Mutating an antibody against a sigma-70 region 4 domain protein

The starting design is an antibody Fv, a paired heavy and light chain, for which prediction finds no settled position on the target. That target is an RNA polymerase sigma-70 region 4 domain-containing protein, possibly just one domain of it. Every structure and outcome here comes from a model's prediction rather than an experiment.

Target sequence: MDGKRKINEIKWLLNKRLYTRSRAETGNPELIIDNIDIERAIKDADLTTEERETLRVHYDIVGGDSVKGGPLASQFETSRIVGLSQQTVSYRLKSAHRKIADVYFREEVGV

Starting design: VH: QVQLVQSGAEVAKPGTSVKLSCKASGYTFTDYFIQWVKQRPGQGLEWIGTIYPGIGATGYAQKFQGKATLTADKSSKTVYMHLSSLASEDSAVYYCARGGLHDYKQMKYWGQGTSVTVSS VL: DIVMTQSHLSMSTSLGDPVSITCKASQDIGFMLAWYQQKPGQSPRRLIYSASSRTIGVPDRFTGSGAGTDFTFTISSVQAEDLAVYYCQQYYSSDKTFGGGTKLEIK

The predicted pose of the binder on its target:
Amino acid sequence: MDGKRKINEIKWLLNKRLYTRSRAETGNPELIIDNIDIERAIKDADLTTEERETLRVHYDIVGGDSVKGGPLASQFETSRIVGLSQQTVSYRLKSAHRKIADVYFREEVGV
Amino acid sequence: QVQLVQSGAEVAKPGTSVKLSCKASGYTFTDYFIQWVKQRPGQGLEWIGTIYPGIGATGYAQKFQGKATLTADKSSKTVYMHLSSLASEDSAVYYCARGGLHDYKQMKYWGQGTSVTVSS
Amino acid sequence: DIVMTQSHLSMSTSLGDPVSITCKASQDIGFMLAWYQQKPGQSPRRLIYSASSRTIGVPDRFTGSGAGTDFTFTISSVQAEDLAVYYCQQYYSSDKTFGGGTKLEIK
């Protein structure tokens, strides 16, 4: 339950990223700040090349979960573009989301 | 240990300005956001704004646009908040707070607060 | 701005009793909600983030629940050191608004 809520927060941040990046490019510096965390978490996550490309296509090309028809339709479109089964896309997105969440919510240890 | 040490209490006249400081230690200053929060006597918390010292990016609550200005000095690892055109409603305790590495929007570590009193 | 409403300004309880504090958001914020404790004369301290995740070192008696617009913070067995004001705070939007606070008093 706790991990499911964290995954959903990561998905929310990923879905918003394209919208906030586009608005930040028009000169709203608050929106630049909103993306720094998630961009850093993606960079610092131990994503495979395949996971990173699937994530990029899903969120940056297809438009994430906001696509007409909802999450299933967007995963289908992602699978078409990357040339993989929808099941494989689902596996890679789940793995990517967990890795990003692990980094994003990591509590600091030591000094 | 992560520490945020704020400057001392300020007494100021209406119409003037003050500059508050928040000195950070125990972590890589440029990697973390610093947020500022206002608390009037006997009242709740208000978010003022955020600064990311790594690139100097800032964001402010609409209410504090033009009132508060956040800057950072990397060499002294210090964030400053300038409050302009002081009025009685600016009398408050002001806190700086640091978020996590990636979850900056929350306030994990807090400074001790700086009291500002605006009096005639 | 997203308005965060804590309907009770104060609540009175007895040592060892459970207490629940509510917080409503004016729009769906998912799970992007934190709870802070501020003891008299002290700076606030984050207890809960992501609606239900405890900060490291926070006792198990502190729990959070809810999603969307309705959130609850619960202390399962109130201790003397829990005398404080409790604030919810949304971080879904840039403005990061706080609730008005609920003061916990010991009867």
């Amino acid at each position: 339950m706790d991990g499911k809520r964290k995954i959903n927060e990561i998905k929310w941040l990923l879905n918003k990223r394209l919208y906030t990046r586009s608005r930040a490019e028009t000169g709203n510096p608050e929106l630049i700040i909103d993306n720094i965390d998630i961009e850093r978490a993606i960079k610092d996550a131990d994503l495979t090349t395949e996971e990173r490309e699937t994530l990029r296509v899903h969120y940056d090309i297809v438009g994430g979960d906001s696509v007409k028809g909802g999450p299933l339709a967007s995963q289908f479109e992602t699978s078409r573009i990357v040339g993989l089964s929808q099941q494989t896309v689902s596996y890679r997105l789940k793995s990517a989301h967990r890795k990003i969440a692990d980094v994003y919510f990591r509590e600091e240890v030591g000094v | 240990q992560v520490q945020l040490v704020q400057s001392g209490a300020e007494v100021a006249k209406p119409g003037t300005s003050v500059k508050l400081s928040c000195k950070a230690s125990g972590y890589t200053f440029t990697d973390y956001f610093i947020q500022w929060v206002k608390q009037r006597p006997g009242q709740g918390l208000e978010w003022i704004g955020t600064i990311y010292p790594g690139i100097g990016a800032t964001g402010y609550a609409q209410k504090f646009q033009g009132k508060a200005t956040l800057t950072a000095d990397k060499s002294s690892k210090t964030v400053y908040m300038h409050l302009s055109s002081l009025a009685s409603e600016d009398s408050a305790v002001y806190y700086c707070a640091r978020g996590g590495l990636h979850d900056y929007k929350q306030m994990k570590y807090w400074g001790q607060g700086t009291s500002v009193t605006v009096s005639s | 701005d997203i308005v965060m409403t804590q309907s009770h300004l104060s609540m009175s309880t007895s040592l060892g009793d459970p207490v629940s504090i509510t917080c409503k958001a004016s729009q769906d914020i998912g799970f992007m909600l934190a709870w802070y404790q501020q003891k008299p004369g002290q700076s606030p301290r984050r207890l809960i983030y992501s609606a239900s995740s405890r900060t490291i070192g926070v006792p198990d008696r502190f729990t959070g629940s809810g999603a969307g617009t309705d959130f609850t913070f619960t202390i399962s067995s109130v201790q003397a050191e829990d005398l404080a004001v409790y604030y919810c705070q949304q971080y879904y939007s840039s403005d990061k608004t706080f609730g008005g606070g609920t003061k916990l008093e010991i009867k």

Residues are numbered sequentially along each chain. Each step mutates the running best and is compared with it.

In step 1, light-chain F31N is introduced into CDR-L1, and predicted binding declines. An aromatic ring gives way to a small polar amide, but neither version docks reliably, so no contact can explain the decline. The starting design remains the running best.

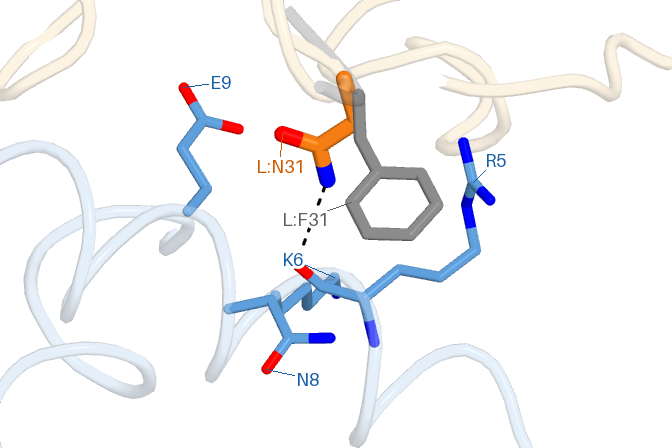
Light-chain F31N with target R5, K6, N8 and E9, showing the old side chain in gray, the new one in orange and target residues in blue. Each close-up shows one of several predicted models, with close polar atoms joined by dashes; the description keeps to bonds found in a majority of the models.

Step 2 tries heavy-chain H102Y in CDR-H3, and this variant is predicted to bind better. The antibody now takes a defined position, with the tyrosine lying against target R40, A41, D44, V103 and Y104 and hydrogen bonding to D44. Tyrosine plausibly suits this patch because its ring covers nonpolar surface while its hydroxyl can reach a carboxylate. The mutation is carried forward.

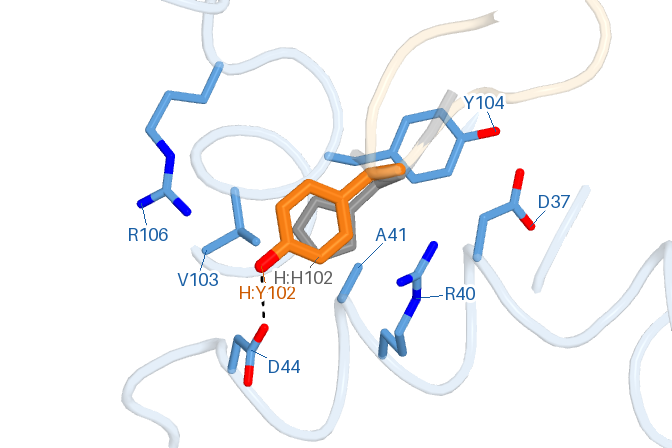
Heavy-chain H102Y with target R40, A41, D44, V103 and Y104.

When heavy-chain D103N is introduced next door in step 3, predicted binding is improved. The aspartate sits close to target D37, negative beside negative. Asparagine has nearly the same shape without the charge, and it keeps both the hydrogen bond and the packing with target Y104. Relief of repulsion probably outweighs the loss of a hydrogen bond between light-chain S52 and target D2. This becomes the running best.

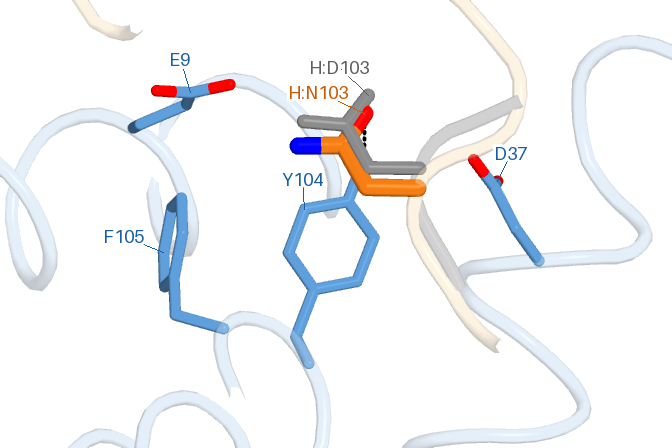
Heavy-chain D103N with target D37, Y104 and F105.

For step 4, our model estimates that heavy-chain Y102R greatly diminishes binding. The tyrosine's contacts give way to an uncertain placement of the whole antibody. Arginine could in principle pair with target D44, but it lacks the aromatic ring and would bring positive charge toward target R40. The tyrosine stays.

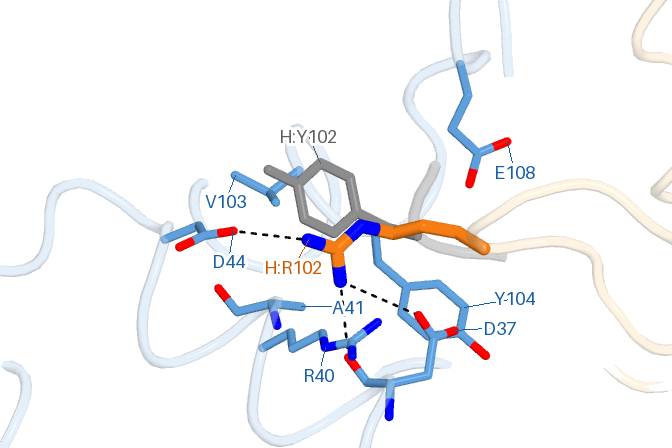
Heavy-chain Y102R with target R40, A41, D44, V103 and Y104.

Step 5 introduces heavy-chain N103S and K108N together, and predicted binding holds steady. Serine still rests on target Y104 but loses the hydrogen bond to it. Heavy-chain 108, also in CDR-H3, gives up a salt bridge with target E107 and a hydrogen bond to the backbone of E108. New contacts from light-chain F31 to target N8 and light-chain I56 to target E107 may compensate. The two mutations cannot be judged separately here, and neither is kept.

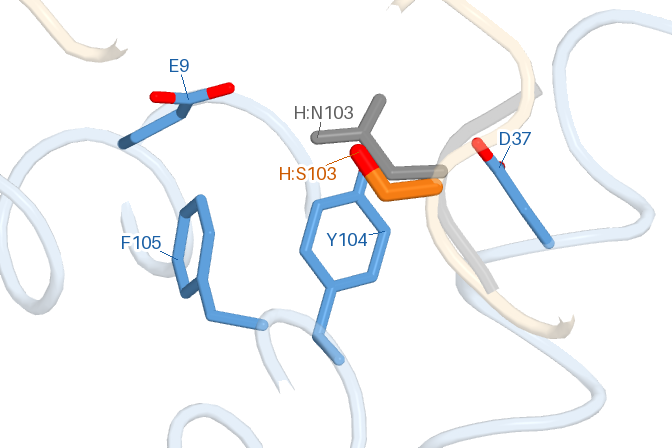
Heavy-chain N103S with target D37, Y104 and F105.

The step 6 variant, heavy-chain K105A in CDR-H3, is expected to bind about the same. The lysine lies near target K16, while alanine makes no lasting contact, and light-chain K96 gains a salt bridge with target D34. Removing a like-charge pair evidently need not pay, perhaps because flexible lysines can keep their tips apart. The running best is unchanged.

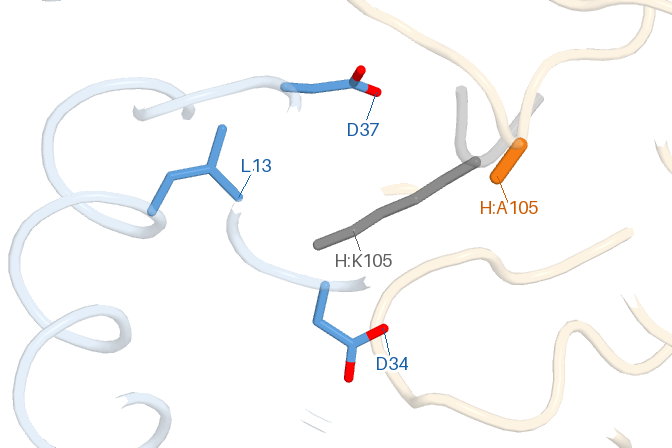
Heavy-chain K105A with target L13, D34 and D37.

When heavy-chain G100T is introduced into CDR-H3 in step 7, computed binding is improved. Glycine has no steady contact, and threonine only grazes target E107 and E108. Elsewhere, heavy-chain F33 settles against target D37 and heavy-chain Y104 against target I33, while hydrogen bonds to target E108 and R40 disappear. A branched residue replacing flexible glycine may help indirectly, by restricting the loop's shape. T100 is carried forward.

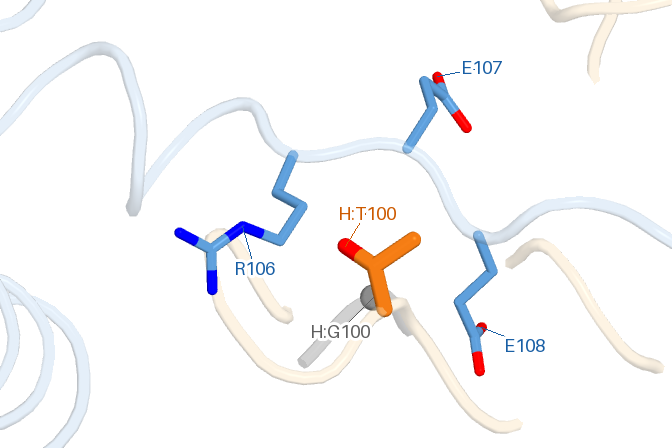
Heavy-chain G100T with target R106, E107 and E108.

In step 8, the model estimates that heavy-chain L101K diminishes binding. Both versions of this CDR-H3 residue hydrogen bond to target R40 through their backbone, so the lysine adds no contact of its own. A few contacts form elsewhere, but heavy-chain F33 loses its packing on target D37. Extra positive charge near R40 is a possible cause, and leucine is retained.

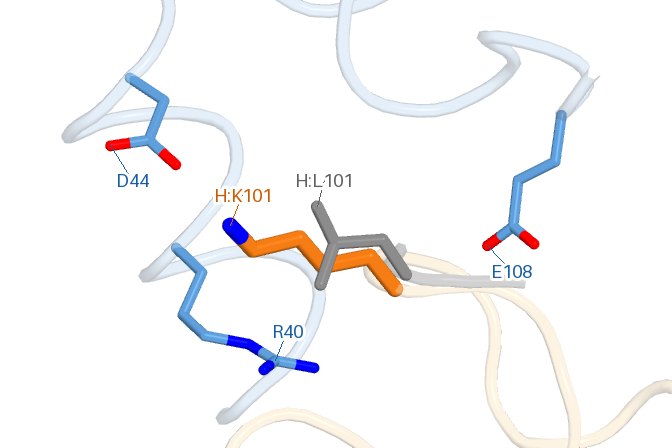
Heavy-chain L101K with target R40, D44 and E108.

With heavy-chain N103L in step 9, predicted binding declines sharply. In the running best, the asparagine now has a backbone hydrogen bond to target D37 as well as its bond to target Y104. Leucine lies against target Y104 and F105 but makes neither bond. It is similar in size, which suggests that added nonpolar contact is a poor trade for these polar links. The mutation is dropped.

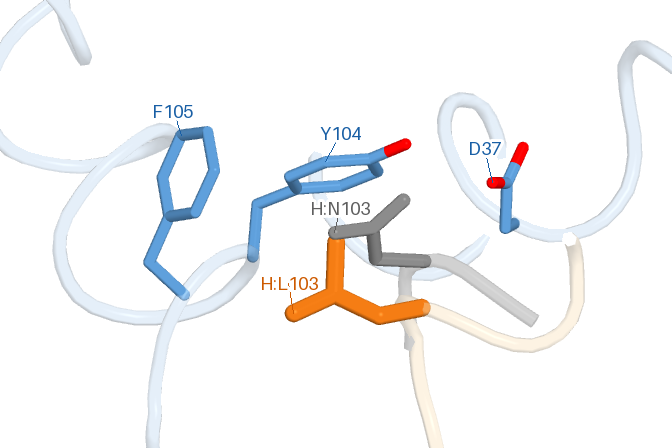
Heavy-chain N103L with target D37, Y104 and F105.

Step 10 tests light-chain T55V in CDR-L2, a variant predicted to bind about the same. Threonine has no steady contact, and the similarly shaped valine just brushes target E107. Light-chain M32 and Y49 gain packing on target W12 and F105, respectively, without a clear benefit. This peripheral position seems indifferent to losing its hydroxyl, and the running best stands.

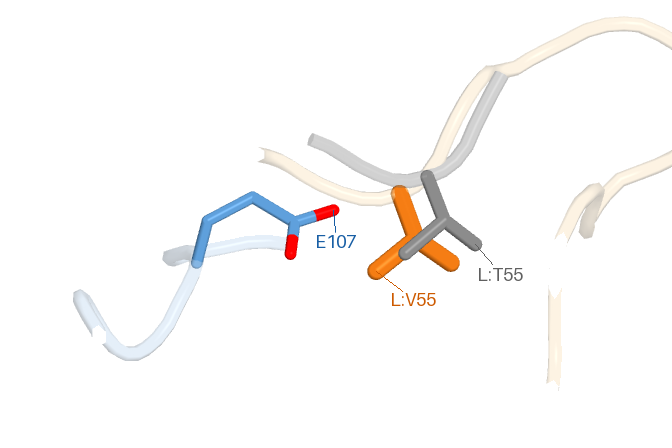
Light-chain T55V with target E107.

When heavy-chain Y52Q and Y102S are introduced together in step 11, predicted binding is greatly weakened. Beforehand, heavy-chain Y52 in CDR-H2 covers target I36 and R40, and heavy-chain Y102 fills its patch around target A41. With both rings replaced by smaller polar groups, the antibody no longer docks reliably. This fits the importance of Y102 seen in step 4, though the blame cannot be divided. Both tyrosines stay.

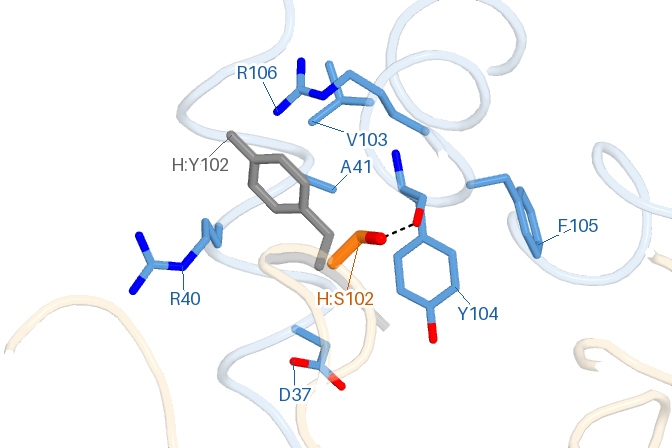
Heavy-chain Y102S with target R40, A41, V103 and Y104.

Step 12 returns to light-chain F31N, and the model estimates that it leaves binding about where it is. Phenylalanine and asparagine both rest against target R5, so that contact apparently does not require a ring. The same mutation fared worse in step 1, a reminder that an outcome depends on the design that receives it. It is not adopted.

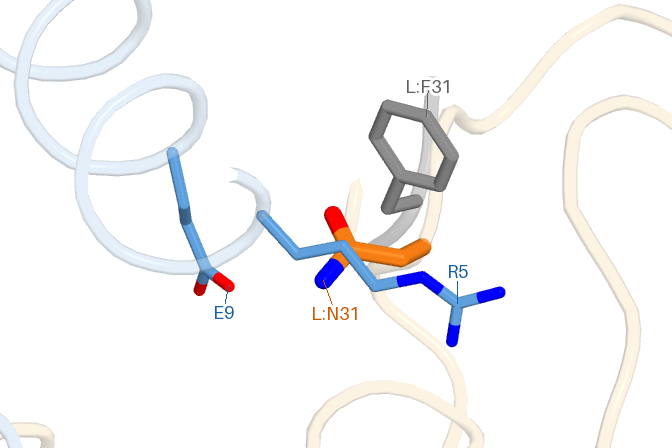
Light-chain F31N with target R5 and E9.

In step 13, heavy-chain F33Y is introduced into CDR-H1, and predicted binding drops steeply. Both rings lie on target I33, I36 and D37, and tyrosine adds hydrogen bonds to D37 and to the backbone of I33 and D37. The contacts do not explain the drop. One possibility is that burying a hydroxyl costs more in lost water interactions or strain than the new bonds repay. Phenylalanine remains.

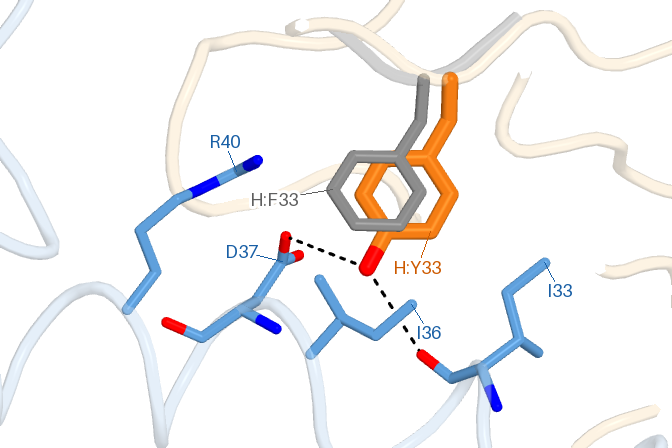
Heavy-chain F33Y with target I33, I36, D37 and R40.

The step 14 variant combines light-chain S53R and I56Y in CDR-L2 and is expected to bind better. Serine has no steady contact, whereas arginine comes near the like charge of target K6. Isoleucine grazes target E108, whereas tyrosine touches nothing consistently. These local changes do not account for the gain. Farther away, heavy-chain F33 gains packing on target R40 and light-chain S94 bonds to target D34, though heavy-chain R98 loses its salt bridge with target E108. A shift in seating may be responsible. Both mutations are carried forward, with neither earning separate credit.

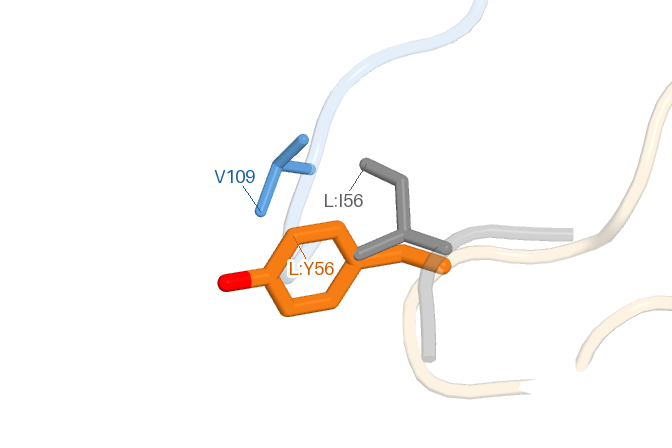
Light-chain I56Y with target V109, the old binder laid onto the new pose.

When heavy-chain N103S is introduced alone in step 15, predicted binding is severely weakened. Serine loses the hydrogen bonds to target D37 and Y104 and only skims those residues, and heavy-chain F33 loses its packing on target D37 and R40. Step 5 tolerated this serine, but alongside another mutation and in a design where N103 had no bond to D37. The asparagine may matter more in the present seating, and it stays.

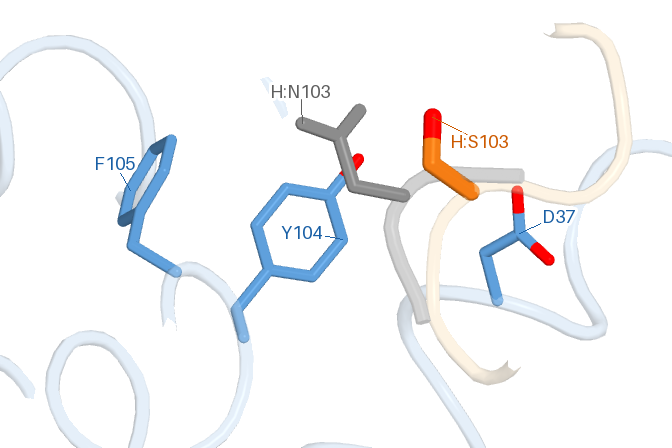
Heavy-chain N103S with target D37, Y104 and F105.

For step 16, the model estimates that light-chain S94Q in CDR-L3 makes little difference to binding. The longer glutamine keeps the hydrogen bond to target D34 and also reaches target E30 and L31. Other residues gain contacts with E30, but light-chain Y92 loses its bond to target W12 and heavy-chain T50 its packing on target I33. Gains and losses appear to cancel, so serine is retained.

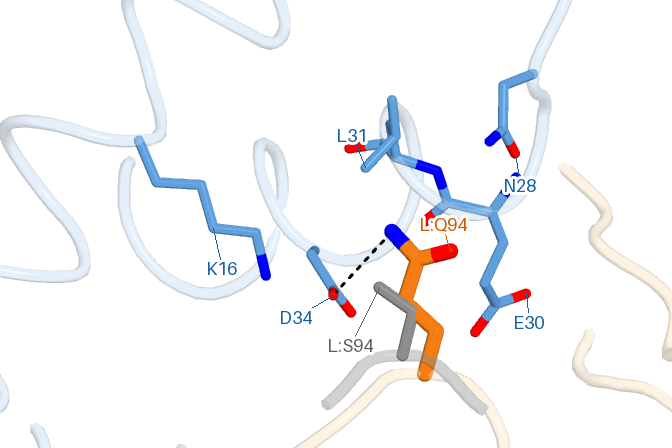
Light-chain S94Q with target E30, L31 and D34.

With heavy-chain N103P in step 17, predicted binding declines sharply. Proline still touches target Y104, but it has neither a backbone NH nor a polar side chain, and both hydrogen bonds vanish. Heavy-chain F33, I55 and Y102 also lose packing on target D37, I36 and D44, respectively, suggesting that the disturbance spreads. The mutation is discarded.

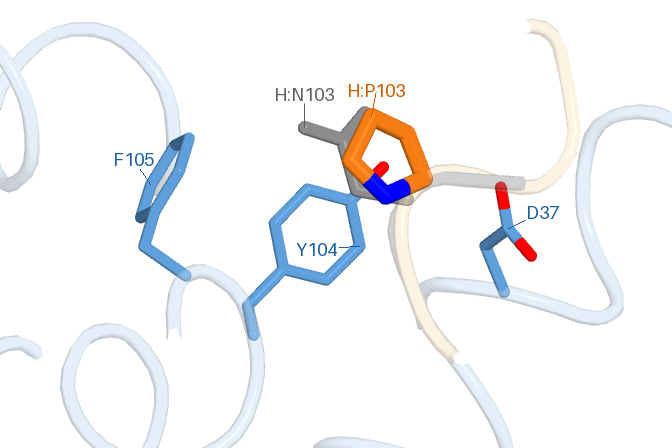
Heavy-chain N103P with target D37, Y104 and F105.

The best design overall is the one from step 14, carrying heavy-chain G100T, H102Y and D103N and light-chain S53R and I56Y. It is predicted to bind far better than the start, with moderate confidence in the modelled interface.

Final design: VH: QVQLVQSGAEVAKPGTSVKLSCKASGYTFTDYFIQWVKQRPGQGLEWIGTIYPGIGATGYAQKFQGKATLTADKSSKTVYMHLSSLASEDSAVYYCARGTLYNYKQMKYWGQGTSVTVSS VL: DIVMTQSHLSMSTSLGDPVSITCKASQDIGFMLAWYQQKPGQSPRRLIYSASRRTYGVPDRFTGSGAGTDFTFTISSVQAEDLAVYYCQQYYSSDKTFGGGTKLEIK

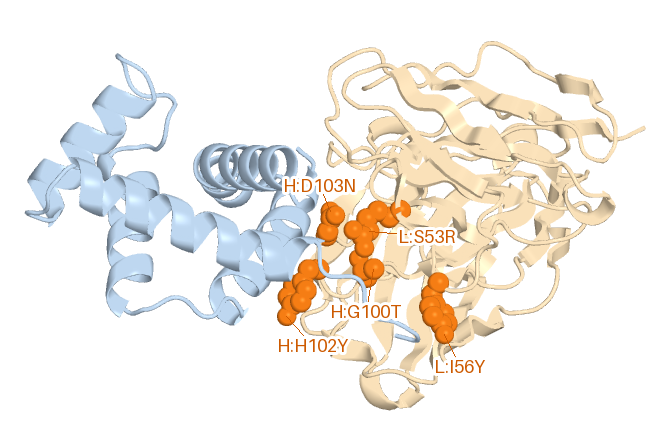
The whole final complex, with the target in pale blue, the binder in pale orange and side chains that differ from the start as orange spheres.

For this target, the predictions favor a binder centred on the helical surface from target I33 to D44 and the adjoining V103 and Y104. They favor tyrosine at heavy-chain 102, to cover that surface and bond to target D44, and neutral asparagine at heavy-chain 103, to link target D37 and Y104. Phenylalanine suits heavy-chain 33, threonine is preferred to glycine at heavy-chain 100, and heavy-chain Y52 covers target I36 and R40. Toward the edge, heavy-chain K108 and light-chain R46 pair with target E107, while light-chain 31, 55 and 94 tolerate the changes tried once the antibody is seated.

The predictions argue against positive charge at heavy-chain 101 or 102, near target R40, and against negative charge at heavy-chain 103, beside target D37. They also disfavor leucine, proline or, in the final setting, serine at heavy-chain 103, and an added hydroxyl at heavy-chain 33, even though it brings new hydrogen bonds.